# A nanobody against a tetratricopeptide repeat protein

The starting design was a nanobody set against a largely helical Bacillales protein annotated as containing a tetratricopeptide repeat group 5 domain.

Target sequence: MQKKFVDLAMKGLNMLDNHEQSYLLYQKGLLEFEKNEFQNALNCFIKSNQLSEHSRTYARIYECLLKLGKELEAKPYIKTAYTQNPKQDKVAIQYAESLILEGKSELAIDIIEKILRRNKTYNPARKLLEQIRYEIT

Starting nanobody: EVQLVESGGGLVQAGGSLRLFCAASGFTVSSYRIAWLRQAPGKRREWVALITPRGELFYADSVKDRFTISRDNAKNTVSLQMNSLKPEDTAIYFCARAEGVLVKLWGQGTQVTVSS

Predicted complex (target, then binder):
């Protein structure tokens, strides 16, 4: 049902306002992502975000670029997603991970600790903090 | 047994070159993210270079254009070519298998010392 609705609505896309077009492009992007069509998904998400900007869409662009093996190109998108919605734990942990690769572990620790203050049992954050703080002698 | 074993560390003069090797047993290196990390005295461990199963490469800014990570699938090894070495590159270098940035398997480490 959802796939059929999206397909039908895409045929009439030019008759919709920007918010509606953005939503349908986002849904099309999700469908392409499920099919492992990561370049197609990326194109949909970029176009969706141009029509109506959302933190969730920046995070999806990041995920597509990672799947395409473009990790360096992906970094600005996760930073933007985090800046727009810093309390979303998945986005926050993804940004902290990118900071670790840049060698900015102090900034990453700050973010991870904020995640754990909101959700003390969030396992990805706990494990990553343990690794960062472990000193090897 | 599943392990990583580093080799090739040593003492080298500033400006010199050194090649590190990481031999994997119990798994195929091309199926995982394999990385080199390093730890200098008194500092946190930092990511130096990584290679993904798809062959995507990452380098820390401090080593970019001087270090090259490569993978030899036939020998099941990953190596790190280090050129134009500086005293600041002095560290214990670790080979690692990771999921994202979470290390799941560490090697023992190999010492690299760069004298001025």
């Amino acid at each position: 049902m959802q796939k059929k609705f999206v397909d039908l609505a895409m045929k009439g896309l030019n008759m919709l306002d920007n918010h509606e077009q953005s939503y349908l492009l986002y849904q099309k992007g999700l469908l392409e992502f499920e099919k492992n069509e990561f370049q197609n998904a990326l194109n949909c998400f970029i176009k969706s975000n141009q029509l109506s900007e959302h933190s969730r869409t920046y995070a999806r662009i990041y995920e597509c670029l990672l799947k395409l093996g473009k990790e360096l190109e992906a970094k600005p998108y996760i930073k933007t997603a985090y800046t727009q919605n810093p309390k979303q734990d998945k986005v926050a942990i993804q940004y902290a991970e990118s900071l670790i690769l840049e060698g900015k572990s102090e900034l990453a620790i700050d973010i991870i600790e904020k995640i754990l203050r909101r959700n003390k049992t969030y396992n990805p954050a706990r494990k990553l903090l343990e690794q960062i703080r472990y000193e090897i002698t | 047994e599943v392990q990583l074993v580093e080799s090739g560390g040593g003492l080298v003069q500033a400006g010199g070159s050194l090649r590190l090797f990481c031999a994997a047993s119990g798994f195929t290196v091309s199926s995982y993210r394999i990385a080199w990390l390093r730890q200098a005295p008194g500092k946190r461990r930092e990511w130096v270079a990584l290679i993904t199963p798809r062959g995507e490469l990452f380098y820390a800014d401090s080593v970019k254009d001087r270090f090259t990570i490569s993978r030899d699938n036939a020998k099941n090894t990953v190596s790190l070519q280090m050129n134009s070495l500086k005293p600041e590159d002095t560290a214990i270098y670790f080979c690692a298998r990771a999921e994202g940035v979470l290390v799941k398997l560490w090697g023992q480490g190999t010492q690299v010392t760069v004298s001025s």

Residues are numbered sequentially along each chain, not by an antibody scheme. All structures and binding outcomes were estimated computationally, and none was measured.

The binder's Trp47 (framework), Phe58 (CDR2) and Val101 (CDR3) gathered around target Leu101. Its Arg33 (CDR1) and Arg44 (framework) formed salt bridges with target Glu71 and Glu106, respectively, while the CDR3 backbone hydrogen-bonded to target Gln131. Each variant was made from, and compared with, the best design so far, called the template.

## The loops around target Leu101

The first substitution, G100Y, replaced a CDR3 glycine that had no steady target contact. Once it was introduced, the predicted interaction weakened sharply. The model could not place the binder reliably, perhaps because this arrangement left no room for a large ring.

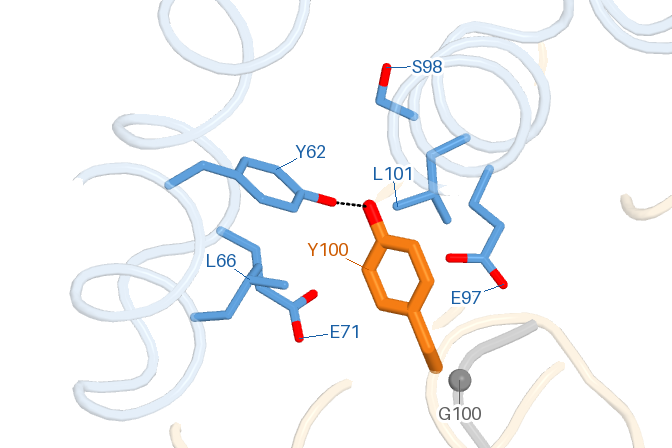
G100Y near target Tyr62, Leu66, Glu97 and Leu101, with the old side chain gray, the new one orange and target residues blue. Only one of the repeated predictions is pictured each time, with dashes for its possible hydrogen bonds; the text goes by what most predictions agree on, which may be fewer bonds.

F58N removed the CDR2 ring that lay against target Leu101. In predicted binding, this variant was impaired. Its position on the target became uncertain, plausibly because a small polar amide could not cover the leucine as phenylalanine had.

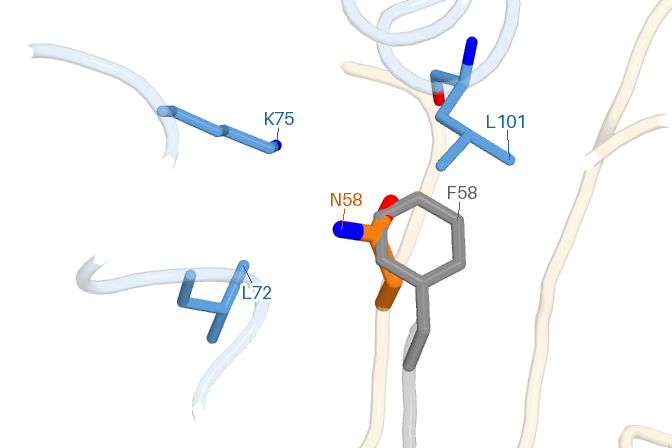
F58N with target Leu72, Lys75 and Leu101.

F58S came together with V101I in CDR3. Binder Phe58 had touched target Leu101, while binder Val101 had nestled against target Glu97, Leu101 and Leu128 and hydrogen-bonded through its backbone to Gln131. Given both substitutions, the model expected greatly diminished binding. No dependable pose emerged, and the lost ring could not be separated from the added bulk as the cause.

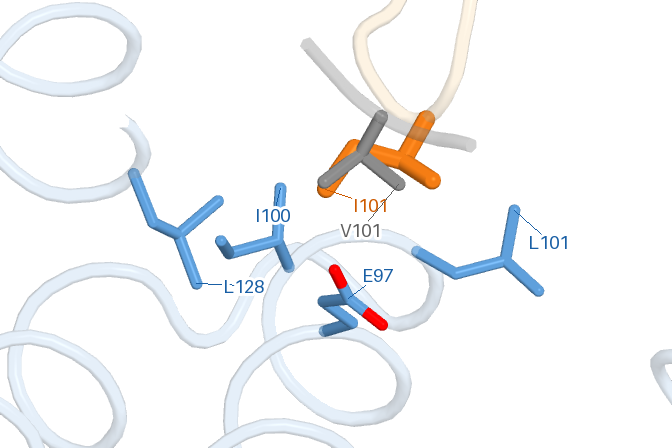
V101I with target Glu97, Ile100, Leu101 and Leu128.

The binder was next altered by R33G and F58L, at the residues that paired with target Glu71 and covered target Leu101, respectively. Its predicted grip was thereby loosened considerably, leaving no clear placement. Glycine cannot form a salt bridge and leucine offers less surface than phenylalanine, so either could have contributed.

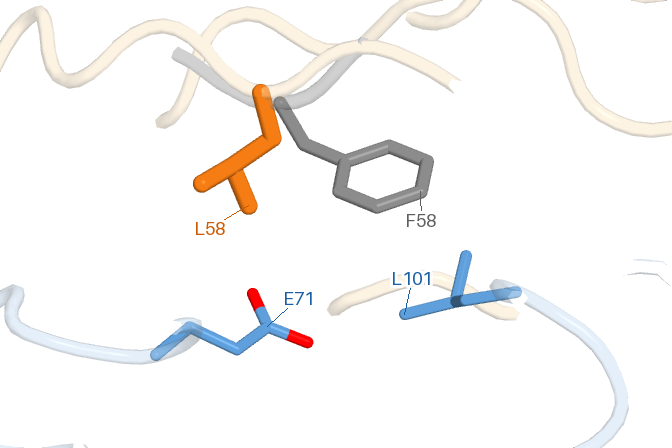
F58L, laid onto the template's pose, with target Glu71 and Leu101.

V101G stripped away the CDR3 side chain that rested on target Glu97, Leu101 and Leu128. The binder carrying it fell far short of the template in predicted binding and had no well-defined pose. Glycine can still make backbone hydrogen bonds, so the likely losses were nonpolar packing and loop rigidity.

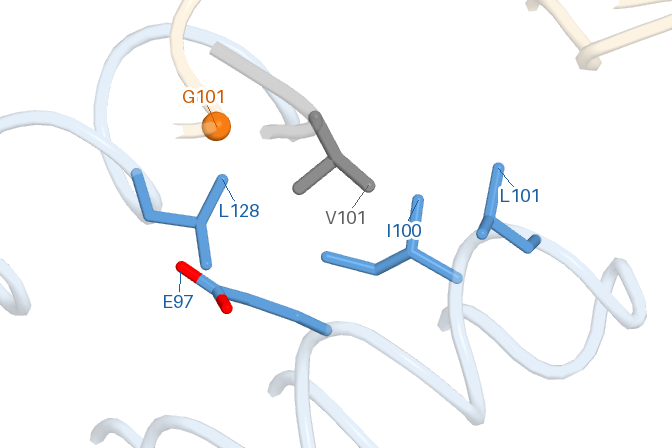
V101G, laid onto the template's pose, with target Glu97, Ile100, Leu101 and Leu128.

## The side facing target Glu71

R33K changed the CDR1 partner of target Glu71, and the accompanying L50I changed a CDR2 residue that only grazed target Leu101. If both were made, the model indicated, binding would be much poorer. The complex could not be placed with confidence. Lysine lacks arginine's broad hydrogen-bonding head, and isoleucine branches closer to the backbone than leucine, so either might have disturbed the fit. The starting design remained the template.

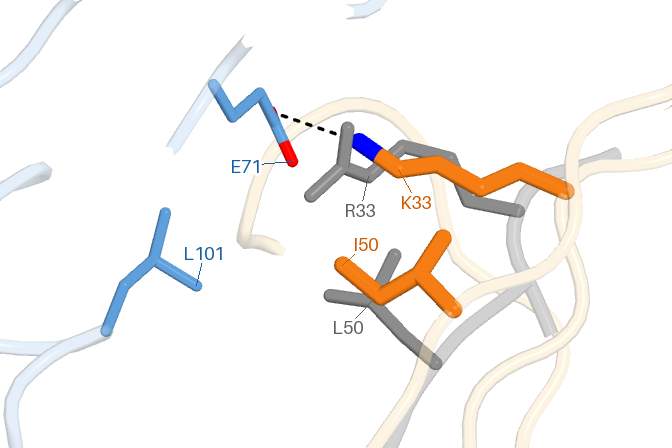
R33K and L50I with target Glu71 and Leu101.

L50Y was then combined with F58N, replacing the binder leucine that brushed target Leu101 and the phenylalanine that packed against it. Once the pair was introduced, the predicted interaction strengthened, and this variant became the template.

Binder Tyr50 hydrogen-bonded to target Glu71 and packed against both Glu71 and Leu101, while binder Asn58 lightly touched target Glu71, Leu72 and Lys75. The pose shifted: binder Glu46 gained a hydrogen bond to target Ser105, and binder Glu56 moved from target Gly69 to Leu72, hydrogen-bonding to its backbone. CDR3 gave up packing on target Lys127 and Leu128. Since F58N alone had been unfavorable, Tyr50 made the difference, probably by restoring aromatic cover to the leucine while offering the glutamate a hydroxyl.

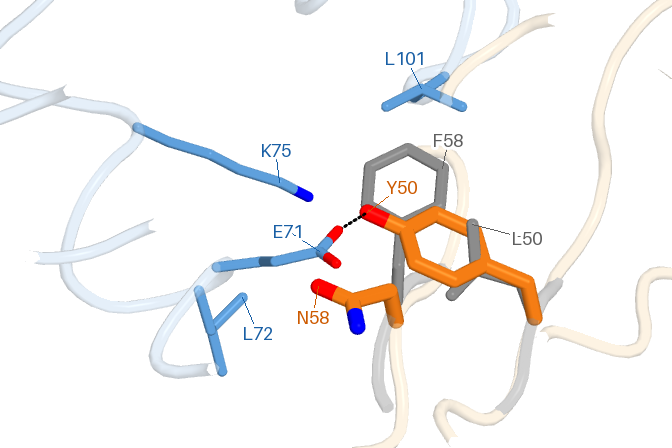
L50Y and F58N, with the old binder laid onto the new pose, beside target Glu71, Leu72, Lys75 and Leu101.

Y50D put aspartate in place of the tyrosine that now spanned target Glu71 and Leu101. In computed binding, this variant was severely impaired, and no reliable pose was found. A short, negative side chain would be expected to repel the glutamate and leave the leucine uncovered.

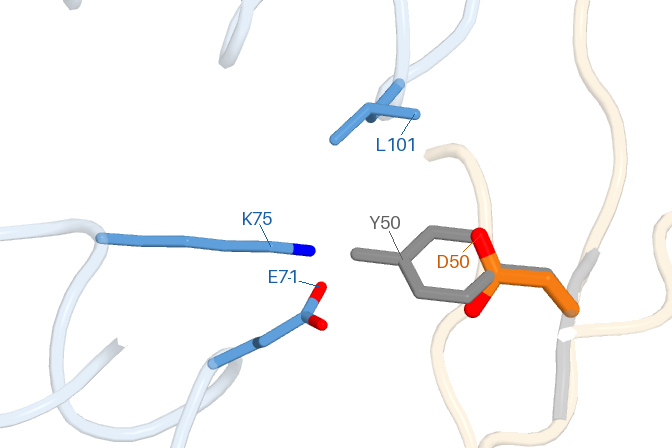
Y50D, laid onto the template's pose, with target Glu71, Lys75 and Leu101.

## The rim and center of the interface

Y59F in CDR2 and V103I in CDR3 changed two peripheral residues, the first skimming target Lys75 and the second target Gln131 and Glu135. Given these substitutions, the model expected diminished binding. Binder Phe59 still skimmed target Lys75, and binder Ile103 reached only Gln131. Such small contact differences did not explain the result.

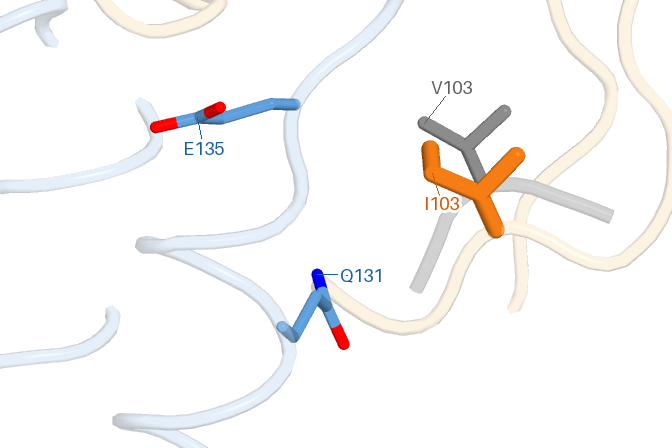
V103I with target Gln131 and Glu135.

The template was then altered by R33K and Y50L, affecting both the salt bridge to target Glu71 and the tyrosine that contacted Glu71 and Leu101. Its modelled grip was thereby greatly loosened, with no trustworthy pose. Disturbing both partners of the glutamate was a plausible cause, though their shares could not be separated.

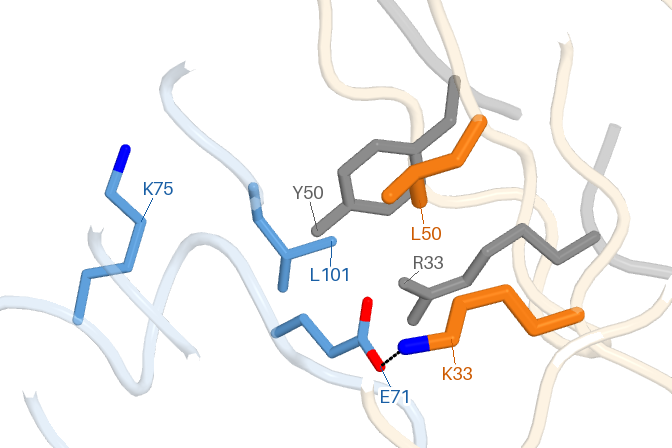
Y50L and R33K with target Glu71, Lys75 and Leu101.

V101M lengthened the CDR3 residue that packed on target Glu97 and Leu101 and whose backbone bonded to Gln131. The binder carrying it badly underperformed the template in predicted binding and could not be positioned reliably. With glycine also unfavorable here, the site seemed to suit a compact, branched side chain rather than just any nonpolar one.

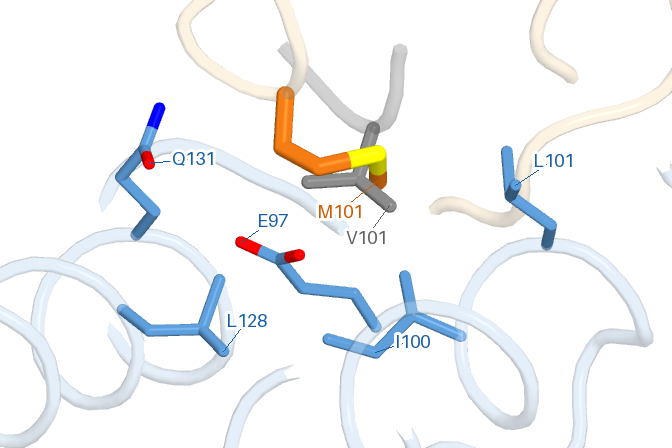
V101M with target Glu97, Ile100, Leu101, Leu128 and Gln131.

R54K in CDR2 was paired with G100Y in CDR3. Binder Arg54 had rested on target Gly69, and binder Gly100 had just reached target Leu101. If both were made, the model indicated, binding would be better, and both were carried into the new template.

Binder Tyr100 hydrogen-bonded to target Tyr62 and packed on Leu66, Glu97 and Leu101, whereas binder Lys54 only brushed target Lys67, Leu68 and Gly69. These contacts pointed toward the tyrosine, although neither substitution was tested alone on this template. G100Y had been strongly unfavorable in the starting design, so the shifted pose, or the accompanying lysine, may have allowed the ring to fit.

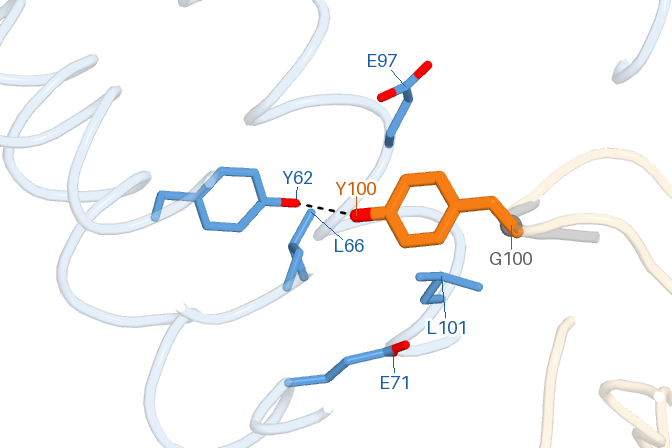
G100Y with target Tyr62, Leu66, Glu71, Glu97 and Leu101.

## CDR2 and CDR3 along the target helices

N58T replaced a CDR2 asparagine that had by now settled against target Leu72. Once it was introduced, the predicted interaction weakened. Binder Thr58 made only glancing contact with target Leu72, Lys75 and Leu101, suggesting that its shorter, branched shape fitted this surface less closely.

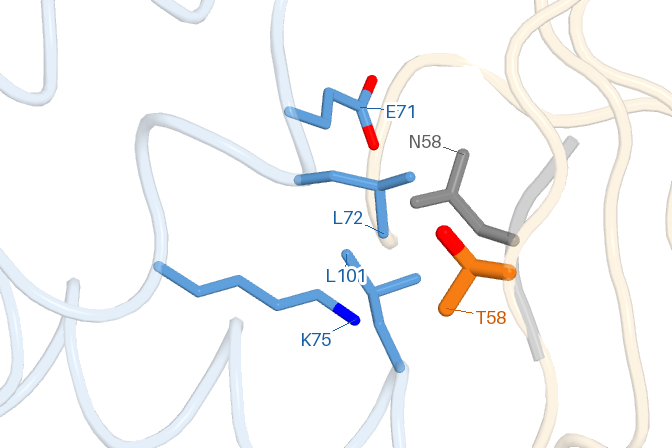
N58T with target Glu71, Leu72, Lys75 and Leu101.

Y50L, this time alone, removed the binder tyrosine lying against target Glu71 and Leu101. In predicted binding, the variant was heavily impaired, and its pose was uncertain. Leucine kept nonpolar character but had neither ring nor hydroxyl, which supported the idea that Tyr50 served both target residues at once.

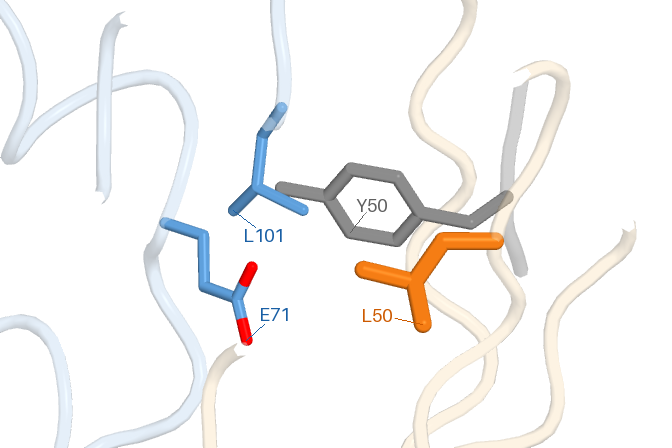
Y50L with target Glu71 and Leu101.

L102R changed a CDR3 residue that made only faint contact with target Gln131. Given this substitution, the model expected essentially unaltered binding, so the template kept its leucine. Binder Arg102 packed against target Gln131, but extra contact at this probably exposed edge seemed to count for little.

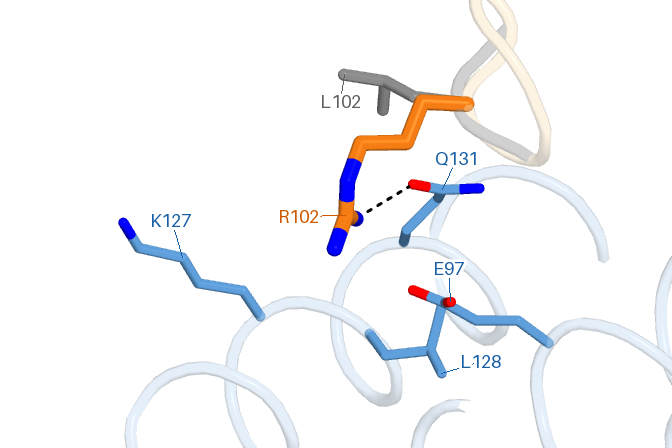
L102R with target Glu97, Lys127, Leu128 and Gln131.

The binder was next altered by L57I in CDR2 and Y100M in CDR3. Its Leu57 had grazed target Leu72, and its Tyr100 had bonded to target Tyr62 while packing on Leu66, Glu97 and Leu101. The predicted grip was thereby loosened. Binder Ile57 still grazed target Leu72, but binder Met100 only skimmed target Leu66, Glu71 and Leu101, and binder Glu46 lost a hydrogen bond to the backbone of target Ser105. Losing the ring and hydroxyl was the likelier cause, though it was not isolated.

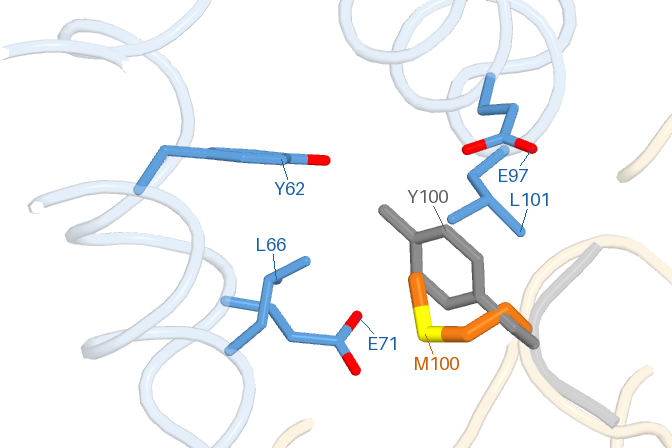
Y100M with target Tyr62, Leu66, Glu71, Glu97 and Leu101.

T52I replaced a CDR2 threonine that lightly touched target Glu71. The binder carrying it outperformed the template in predicted binding and became the new template. Binder Ile52 packed on Gly69 in a target loop, and an unfavorable close approach between binder Glu56 and target Glu71 disappeared. The larger nonpolar side chain probably fitted against the backbone that glycine leaves accessible, and reduced charge repulsion may also have helped.

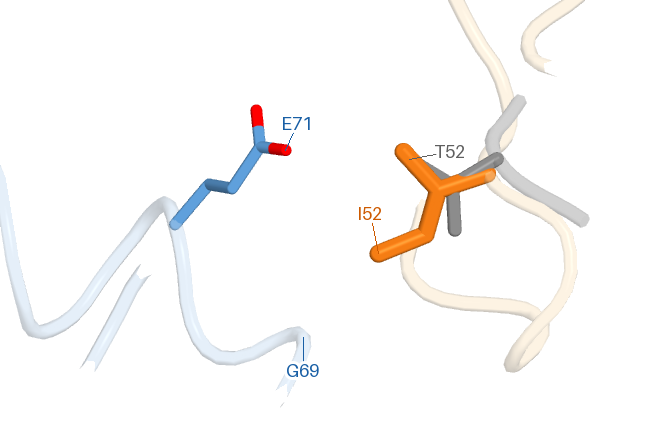
T52I with target Gly69 and Glu71.

## The whole interface

The best design carried L50Y, T52I, R54K, F58N and G100Y. It had a confidently modelled interface and was predicted to bind far better than the starting nanobody.

Final nanobody: EVQLVESGGGLVQAGGSLRLFCAASGFTVSSYRIAWLRQAPGKRREWVAYIIPKGELNYADSVKDRFTISRDNAKNTVSLQMNSLKPEDTAIYFCARAEYVLVKLWGQGTQVTVSS

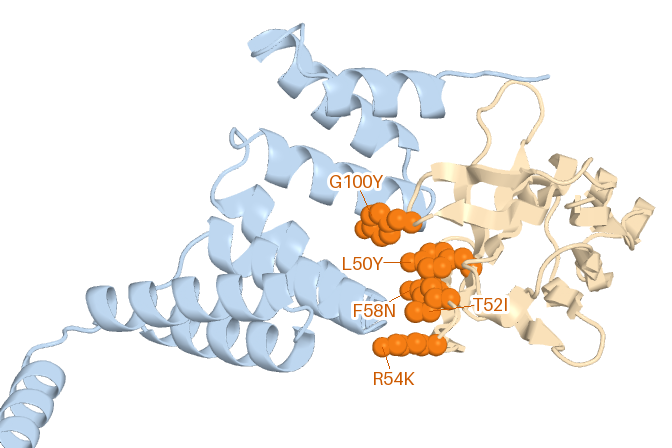
The final complex, with the target pale blue, the binder pale orange and the side chains that differ from the start as orange spheres.

The predictions favored nonpolar cover over target Leu101, supplied by binder Trp47, Tyr50, Tyr100 and Val101, with hydrogen bonds at its margins. Tyrosine suited binder position 50, where it reached target Glu71, and position 100, where it reached target Tyr62, though only in the remodelled interface. Position 101 favored compact valine. Along CDR2, isoleucine at 52 suited target Gly69, and asparagine at 58 suited target Leu72 once Tyr50 was present.

Binder Arg33 kept its salt bridge to target Glu71, and every variant replacing it fared poorly, although it was never changed alone. The framework added salt bridges from Arg44 to target Glu106 and Asp61 to target Lys104, neither tested by substitution.

The predictions argued against aspartate or leucine in place of binder Tyr50, glycine or methionine at 101, threonine at 58, and removing the Phe58 ring without other aromatic cover for target Leu101.